Researcher: The target is a His/Gly/Thr/Pro-type tRNA ligase C-terminal domain-containing protein from bacteria.

Target sequence: LGVERLFLSIVTEAYDEEELVSTDKNGNEKKETRTVMHFHPALAPYKAAVLPLVKKLTPKAEEVYDMLSKKFMVDFDEAGTIGKRYRRQDEIGTPFCITYDFDTLEKDNCVTVRDRDTMQQERVAIDDLVAYLEAKIQF

Starting minibinder: NKSKREKLIELLSYYILKFIKLDKKFIKAAKKFLEENEDREDFTPDELLDYMLKNYFKTEKEKKKAREFAESLKNFREAFEKILESQ

The two are predicted to dock like this:
């Protein structure tokens, strides 16, 4: 397979648009379109993005970002709601969003890791993040 | 010391990042091009560009994006080959 065909195939196969349907408090149907690049994590430009829940937490979230950046291409996103940040990262194919919240700071030293493809979330200890990402981006 | 495989994957990721945020129109055109050329092992960036300009991209903004993408594919090919030729 040629180089140009390989590149184009990777990009076109990853691209998807999904309709997300929810219900507001009045029972009305709410629809939005999610654009996502489903890159294998090894091929994704950023392996993860670090998200402080609120700006007060930015200095602590930056410590996590700095630690992960030593081994991985990592983005940092502090603008807008967490949901909007997920959408921006989905659009560039970031497989994992890592949210630093108040429970991280005050309780358990765990962050929320959101999987791009399943949209499921789990709590992962900061000390385990490097191993977590290494396991997921393995070829 | 990074292997050739690791260098090539990083190169691919770098070029994806440069042109991420492709839109639905581009993806549709690219998929159609791949389908119409499925029997070929490869194509040149200029062939893809000509296809895009002729069939899908009409505004100057769209044409500029298509030309930038084709140029990036040329640069990607050159960098890819240099990695393969390295010791």
């Amino acid at each position: 397979l040629g180089v140009e065909r390989l590149f184009l195939s990777i990009v076109t196969e990853a691209y998807d648009e999904e309709e997300l349907v929810s219900t507001d408090k009045n029972g009305n149907e709410k629809k939005e379109t999610r654009t996502v690049m489903h890159f294998h994590p090894a091929l994704a430009p950023y392996k993860a993005a670090v998200l402080p829940l609120v700006k007060k937490l930015t200095p602590k979230a930056e410590e996590v970002y700095d630690m992960l950046s030593k081994k991985f291409m990592v983005d940092f996103d502090e603008a807008g709601t967490i949901g909007k940040r997920y959408r921006r990262q989905d659009e560039i194919g970031t497989p994992f969003c890592i949210t630093y919240d108040f429970d991280t700071l005050e309780k358990d030293n765990c962050v929320t890791v959101r999987d791009r493809d399943t949209m499921q979330q789990e709590r992962v200890a900061i000390d385990d993040l490097v191993a977590y990402l290494e396991a997921k981006i393995q070829f | 010391n990074k292997s050739k495989r690791e260098k090539l994957i990083e190169l691919l990721s770098y070029y994806i990042l440069k042109f991420i945020k492709l839109d639905k129109k581009f993806i549709k055109a690219a998929k159609k091009f791949l389908e119409e050329n499925e029997d070929r092992e490869d194509f040149t960036p200029d062939e893809l560009l000509d296809y895009m300009l002729k069939n899908y991209f009409k505004t100057e903004k769209e044409k500029k994006k298509a030309r930038e993408f084709a140029e990036s594919l040329k640069n990607f090919r050159e960098a890819f080959e240099k990695i393969l030729e390295s010791q």

Modeller: All structures and binding changes here are computed predictions, not measurements.

Researcher: Does L34P with R40F sacrifice predicted binding strength?

Modeller: Yes, severely, and the binder has no reliable placement. In the parent, Leu34 in the binder's second helix rests against target Arg5 and Leu8, while loop residue Arg40 hydrogen-bonds to target Arg5 through its backbone. Proline could disrupt the helix, but the two effects can't be separated.

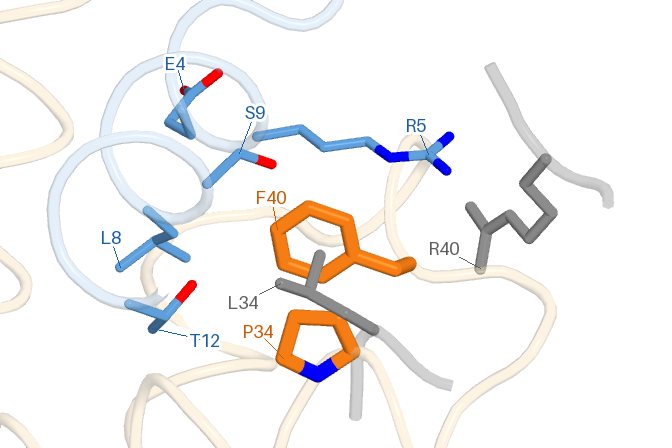
L34P and R40F near target Arg5 and Leu8, with old side chains gray, new ones orange and target residues blue. The close-ups each come from a single predicted structure, whose polar contacts are dashed; the text follows the consensus of the predictions, so the two can differ.

Researcher: What does D42I do to the modelled strength of the complex?

Modeller: Nothing notable. Binder loop residue Asp42 hydrogen-bonds to the backbone of target Val3 and Arg5, but sits near the like-charged Glu4. Isoleucine only grazes target Leu1 and Gly2. Losing the bonds and relieving the repulsion may cancel out.

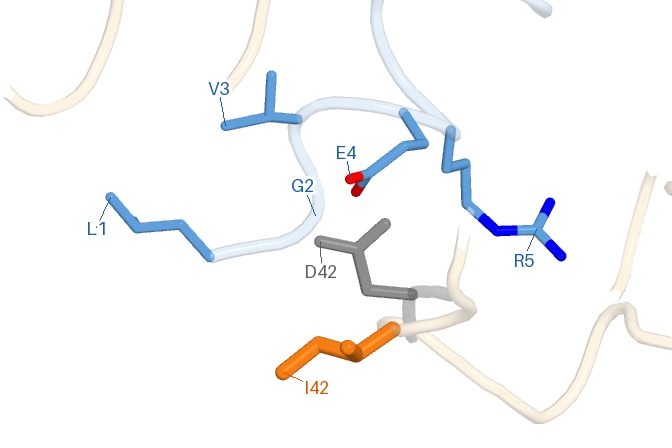
D42I beside target Gly2, Val3, Glu4 and Arg5.

Researcher: In the model, do S13M and R77M tighten or loosen the complex?

Modeller: Neither, though the pose shifts. In the binder's first helix, Ser13 trades a hydrogen bond to the backbone of target Leu43 for methionine's nonpolar contacts with Phe7, Ile10, Val11, Phe39 and Pro45. In its fourth helix, Met77 lacks Arg77's salt bridge to target Glu4 and makes no lasting contact. A gain may offset a loss.

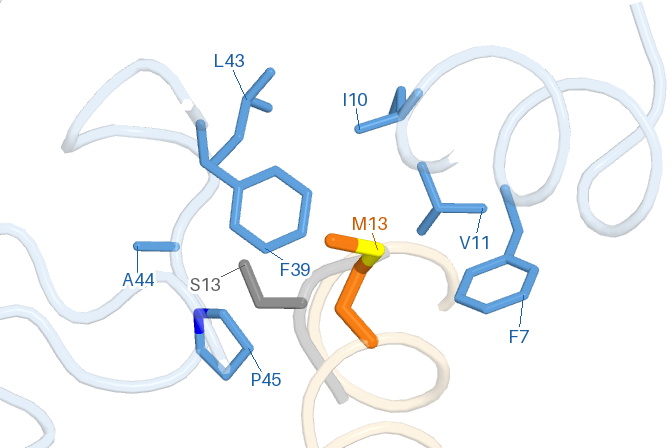
S13M among target Phe7, Ile10, Val11, Phe39 and Pro45.

Researcher: Do R5V and L34W cost any predicted strength?

Modeller: Yes, they do. The binder's Arg5, in its first helix, lies against target Phe139, a contact valine loses. Trp34 keeps leucine's partners and adds target Ser9, but binder Ala30 and Asn37 lose their contacts. The bulky ring may displace its neighbours, though either mutation could be responsible.

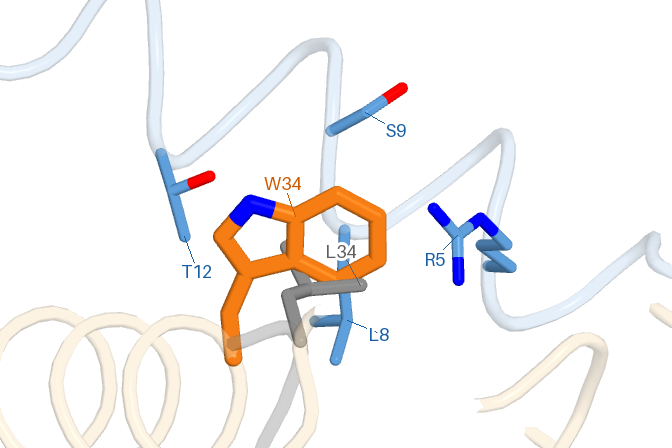
L34W beside target Arg5, Leu8 and Ser9.

Researcher: What is I27R expected to do to the complex's strength?

Modeller: Very little. Ile27, in the binder's second helix, touches target Thr12 and Tyr15. Arginine instead hydrogen-bonds to the backbone of target Glu91, apparently an even trade.

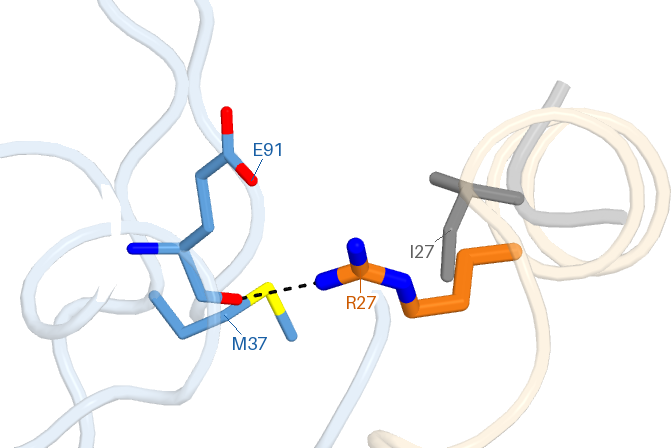
I27R near target Met37 and Glu91, with the old binder laid onto the new pose.

Researcher: Do Y15V and L34N tighten or loosen the modelled complex?

Modeller: They loosen it. Binder residue 15, in the first helix, still touches target Phe7 as valine, but binder Phe76 loses that ring. Asn34 hydrogen-bonds to target Arg5 and Ser9 while giving up leucine's contact with Leu8. Both mutations remove nonpolar surface, which the new bonds may not repay.

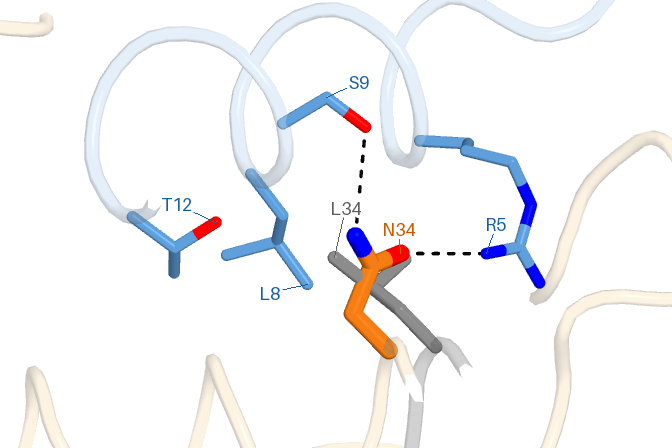
L34N beside target Arg5, Leu8 and Ser9.

Researcher: Does L17R sacrifice predicted strength?

Modeller: No, it improves. Leu17, in the binder's first helix, lies against target Pro45 and Tyr46, and arginine keeps only Pro45. Nearby, binder Ile9 gains target Ala42, while Ser13 settles against target Leu43 and hydrogen-bonds to the Ala44 backbone. The benefit may come from the helix sitting better along this target loop. This variant becomes the parent.

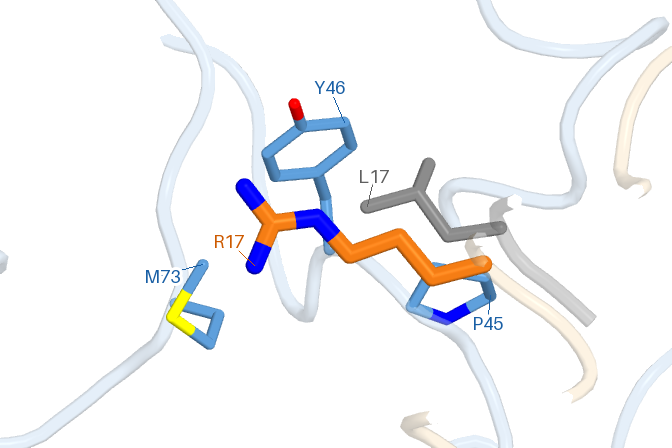
L17R near target Pro45, Tyr46 and Met73.

Researcher: What do D23G and E38S do to the computed strength?

Modeller: They increase it, and both carry forward. Both lie in binder loops: Asp23 brushes target Tyr15 and glycine makes no stable contact, while residue 38 skims target Arg5 before and after. Those contacts don't explain the gain. Elsewhere, binder Arg17 gains a hydrogen bond to target Tyr46 and binder Phe19 reaches target Phe7 and Leu8, although binder Lys24 loses its salt bridge to target Glu17.

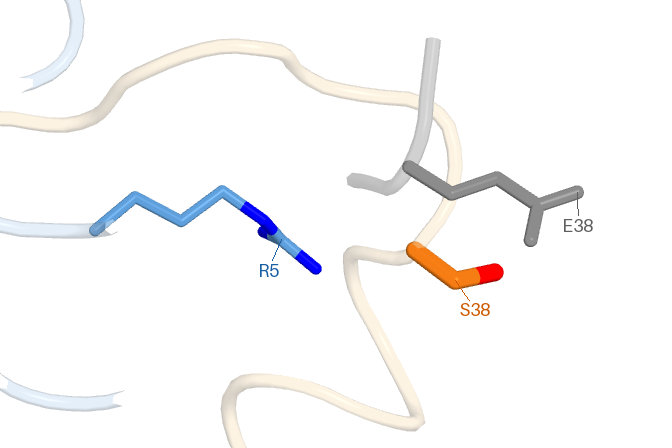
E38S beside target Arg5.

Researcher: In the model, do E41S and F43L tighten or loosen the complex?

Modeller: They loosen it greatly. In the binder loop after the second helix, Glu41 hardly meets the target, but Phe43 lies against target Glu4, Arg5 and Leu8. Neither replacement holds a contact, and binder Ala30 and Leu34 lose contacts too. The aromatic ring may brace this whole region.

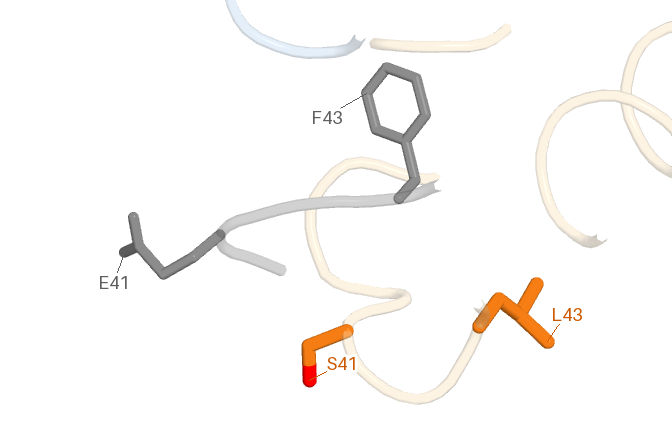
F43L and E41S, with the old binder laid onto the new pose and no target residue close enough to draw.

Researcher: Do K24L and E41S sacrifice predicted strength?

Modeller: No, it is preserved, and the parent stays. Residue 24, in the binder's second helix, exchanges target Tyr15 for Thr35. Ser41 skims target Gly2 and Arg5 as glutamate does. Its tolerance here points to F43L as the cause of the previous loss.

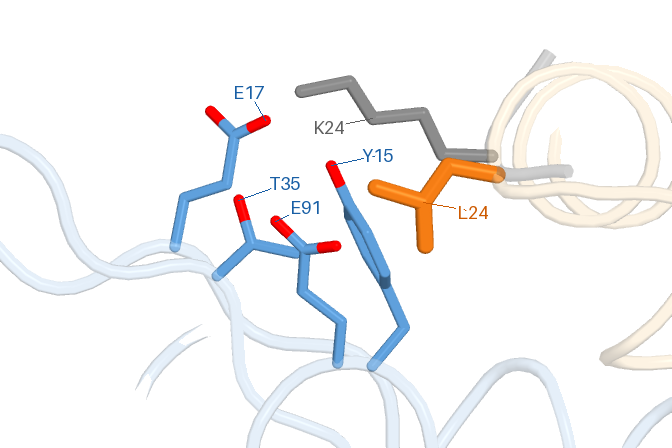
K24L near target Tyr15, Glu17 and Thr35.

Researcher: What does R40K do to the modelled strength?

Modeller: Nothing appreciable. This binder loop residue bonds to target Arg5 through its backbone, which lysine does equally well. Binder Leu34 loses its own backbone bond to that arginine without evident cost.

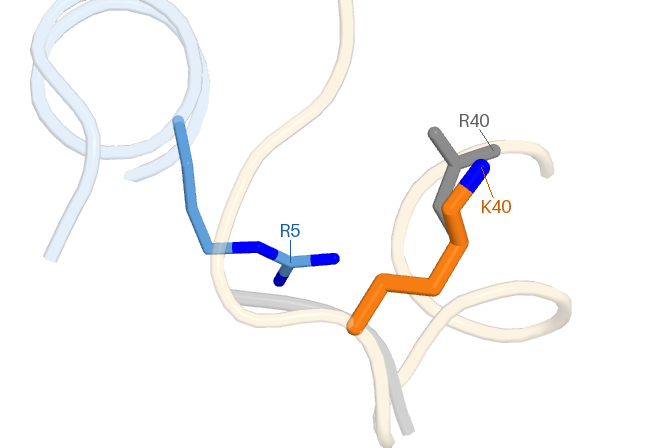
R40K beside target Arg5.

Researcher: Do F19L and K24L tighten or loosen the predicted complex?

Modeller: They tighten it, giving a new parent. Phe19, in the binder's first helix, touches target Phe7, Leu8 and Val11; leucine keeps only Phe7. Leu24 leaves target Tyr15 for Met37 and Glu91. Binder Leu12 also gains target Phe7, and binder Lys31 hydrogen-bonds to the backbone of target Tyr15. Since K24L brings no gain alongside E41S, the smaller residue 19 may let the helices settle, but neither mutation is isolated.

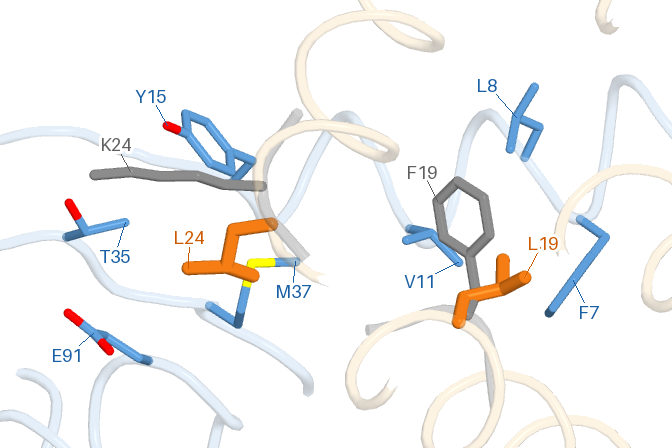
K24L and F19L with target Phe7, Leu8, Val11, Tyr15, Met37 and Glu91.

Researcher: On this parent, do E41S and F43L sacrifice predicted strength?

Modeller: Yes, heavily again. Both binder residues lose touch with the target, including Phe43's hold on Glu4, Arg5 and Leu8. Binder Leu12, Leu24 and Ile27 also shed contacts, so the disturbance seems to spread well beyond the loop.

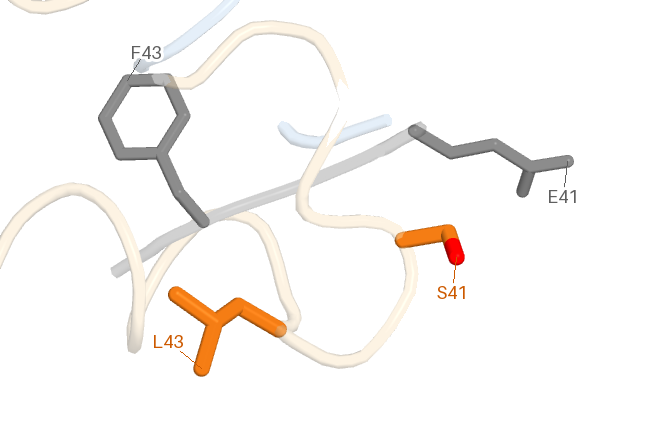
F43L and E41S, with the old binder overlaid on the new pose and no target residue near enough to show.

Researcher: What do Y15I and I20V do to the computed strength?

Modeller: They weaken it sharply. Both first-helix binder residues keep their target partners, Phe7 for residue 15 and Phe39 and Ile92 for residue 20, so those contacts alone don't explain it. Binder Leu12 loses target Phe7, and binder Leu24 loses target Met37. Smaller side chains may fill this nonpolar surface less well, as with the pair containing Y15V.

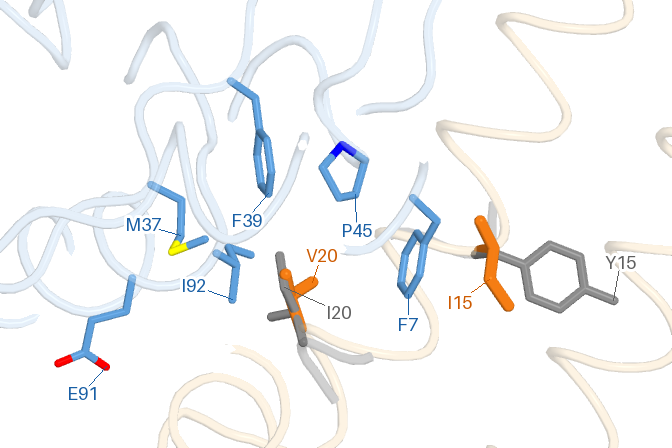
I20V and Y15I near target Phe7, Phe39 and Ile92.

Researcher: In the model, do L34M and F69Y tighten or loosen the complex?

Modeller: They loosen it. Binder Met34 keeps target Arg5, Leu8 and Ser9, but loses Thr12 and the backbone bond to Arg5. Residue 69, in the binder's fourth helix, touches target Leu8 either way, though tyrosine brings a hydroxyl into nonpolar surroundings. This pair alone can't tell us which matters.

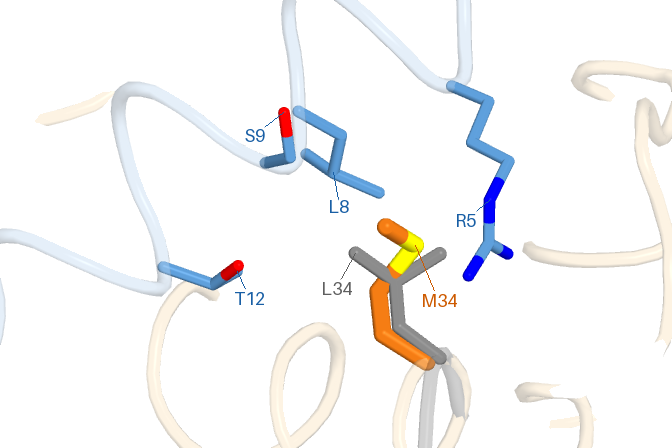
L34M with target Arg5, Leu8, Ser9 and Thr12.

Researcher: Does E41S alone sacrifice predicted strength?

Modeller: No, it holds steady. The binder's glancing contacts with target Gly2 and Arg5 give way to a hydrogen bond between the backbones of Ser41 and Gly2. That strengthens the case against F43L in the paired variants.

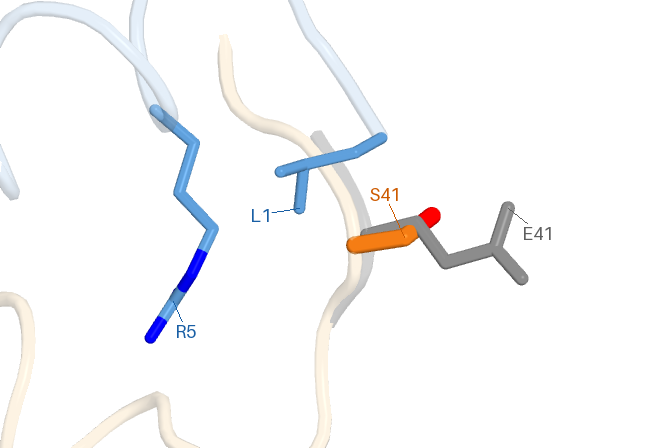
E41S near target Leu1 and Arg5.

Researcher: What does S38Y do to the modelled strength?

Modeller: Nothing of note. Like serine, tyrosine in this binder loop only brushes target Arg5, so its ring seems to find no useful surface.

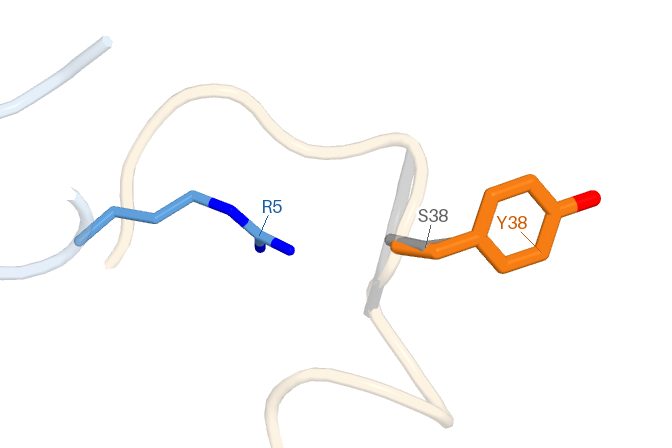
S38Y beside target Arg5.

Researcher: Do L19I and R77L tighten or loosen the computed complex?

Modeller: They loosen it. Binder Ile19 still touches target Phe7. Binder Leu77 keeps target Val3 and Glu4 but cannot form the salt bridge, and binder Pro45 loses Glu4 too. The missing charge may matter, but R77M is tolerated alongside S13M, so isoleucine's different branching could also be responsible.

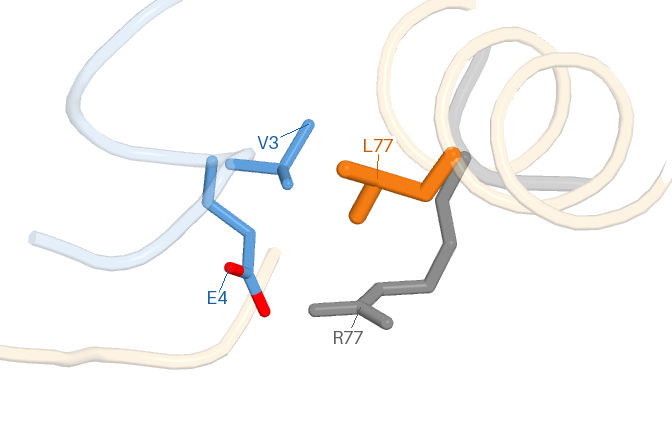
R77L beside target Val3 and Glu4.

Researcher: Does L34M alone sacrifice predicted strength?

Modeller: No, it is preserved, and the parent stays. Binder Met34 again keeps target Arg5, Leu8 and Ser9 while losing Thr12 and the backbone bond. The earlier paired loss therefore probably comes from F69Y, or from the combination.

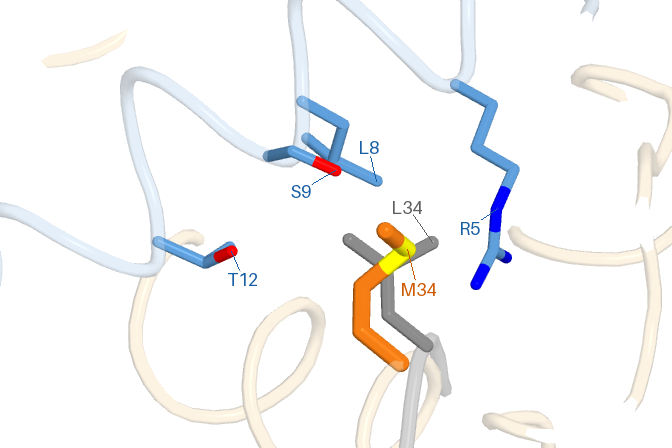
L34M alone near target Arg5, Leu8, Ser9 and Thr12.

Researcher: Which design is best overall?

Modeller: The one carrying L17R, F19L, D23G, K24L and E38S. It is predicted to bind far better than the start, with a confidently modelled interface.

Final sequence: NKSKREKLIELLSYYIRKLIKLGLKFIKAAKKFLEENSDREDFTPDELLDYMLKNYFKTEKEKKKAREFAESLKNFREAFEKILESQ

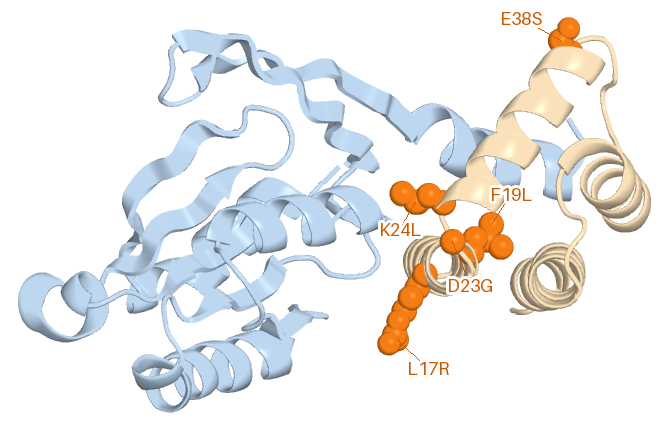
The final complex, with the target pale blue, the binder pale orange and side chains that differ from the start as orange spheres.

Researcher: What does this target want from a binder?

Modeller: The predictions favor nonpolar cover for target Val3, Phe7 and Leu8. Binder Leu12, Tyr15, Ile16, Leu19, Leu73 and Phe76 surround Phe7; Ala30, Leu34, Phe43 and Phe69 meet Leu8; and Phe76 and Phe80 cover Val3. Phe43 has the clearest case for staying aromatic, while position 34 accepts leucine or methionine. Further along, binder Ile20 meets target Phe39 and Ile92, and Leu24 meets Met37.

Around that core, they favor binder Arg17 by target Pro45 and Tyr46, with Ser13 bonding to the neighbouring backbone and Arg77 pairing with target Glu4, though those two may be replaceable. Gly23 and Ser38 are favored as a pair. Binder loop positions 38 and 40 to 42 each tolerate substitution.

They argue against leucine at 43 and probably tyrosine at 69. With less certainty, since these mutations come in pairs, they also disfavor shrinking binder residues 15 and 20, or placing proline, tryptophan or asparagine at 34.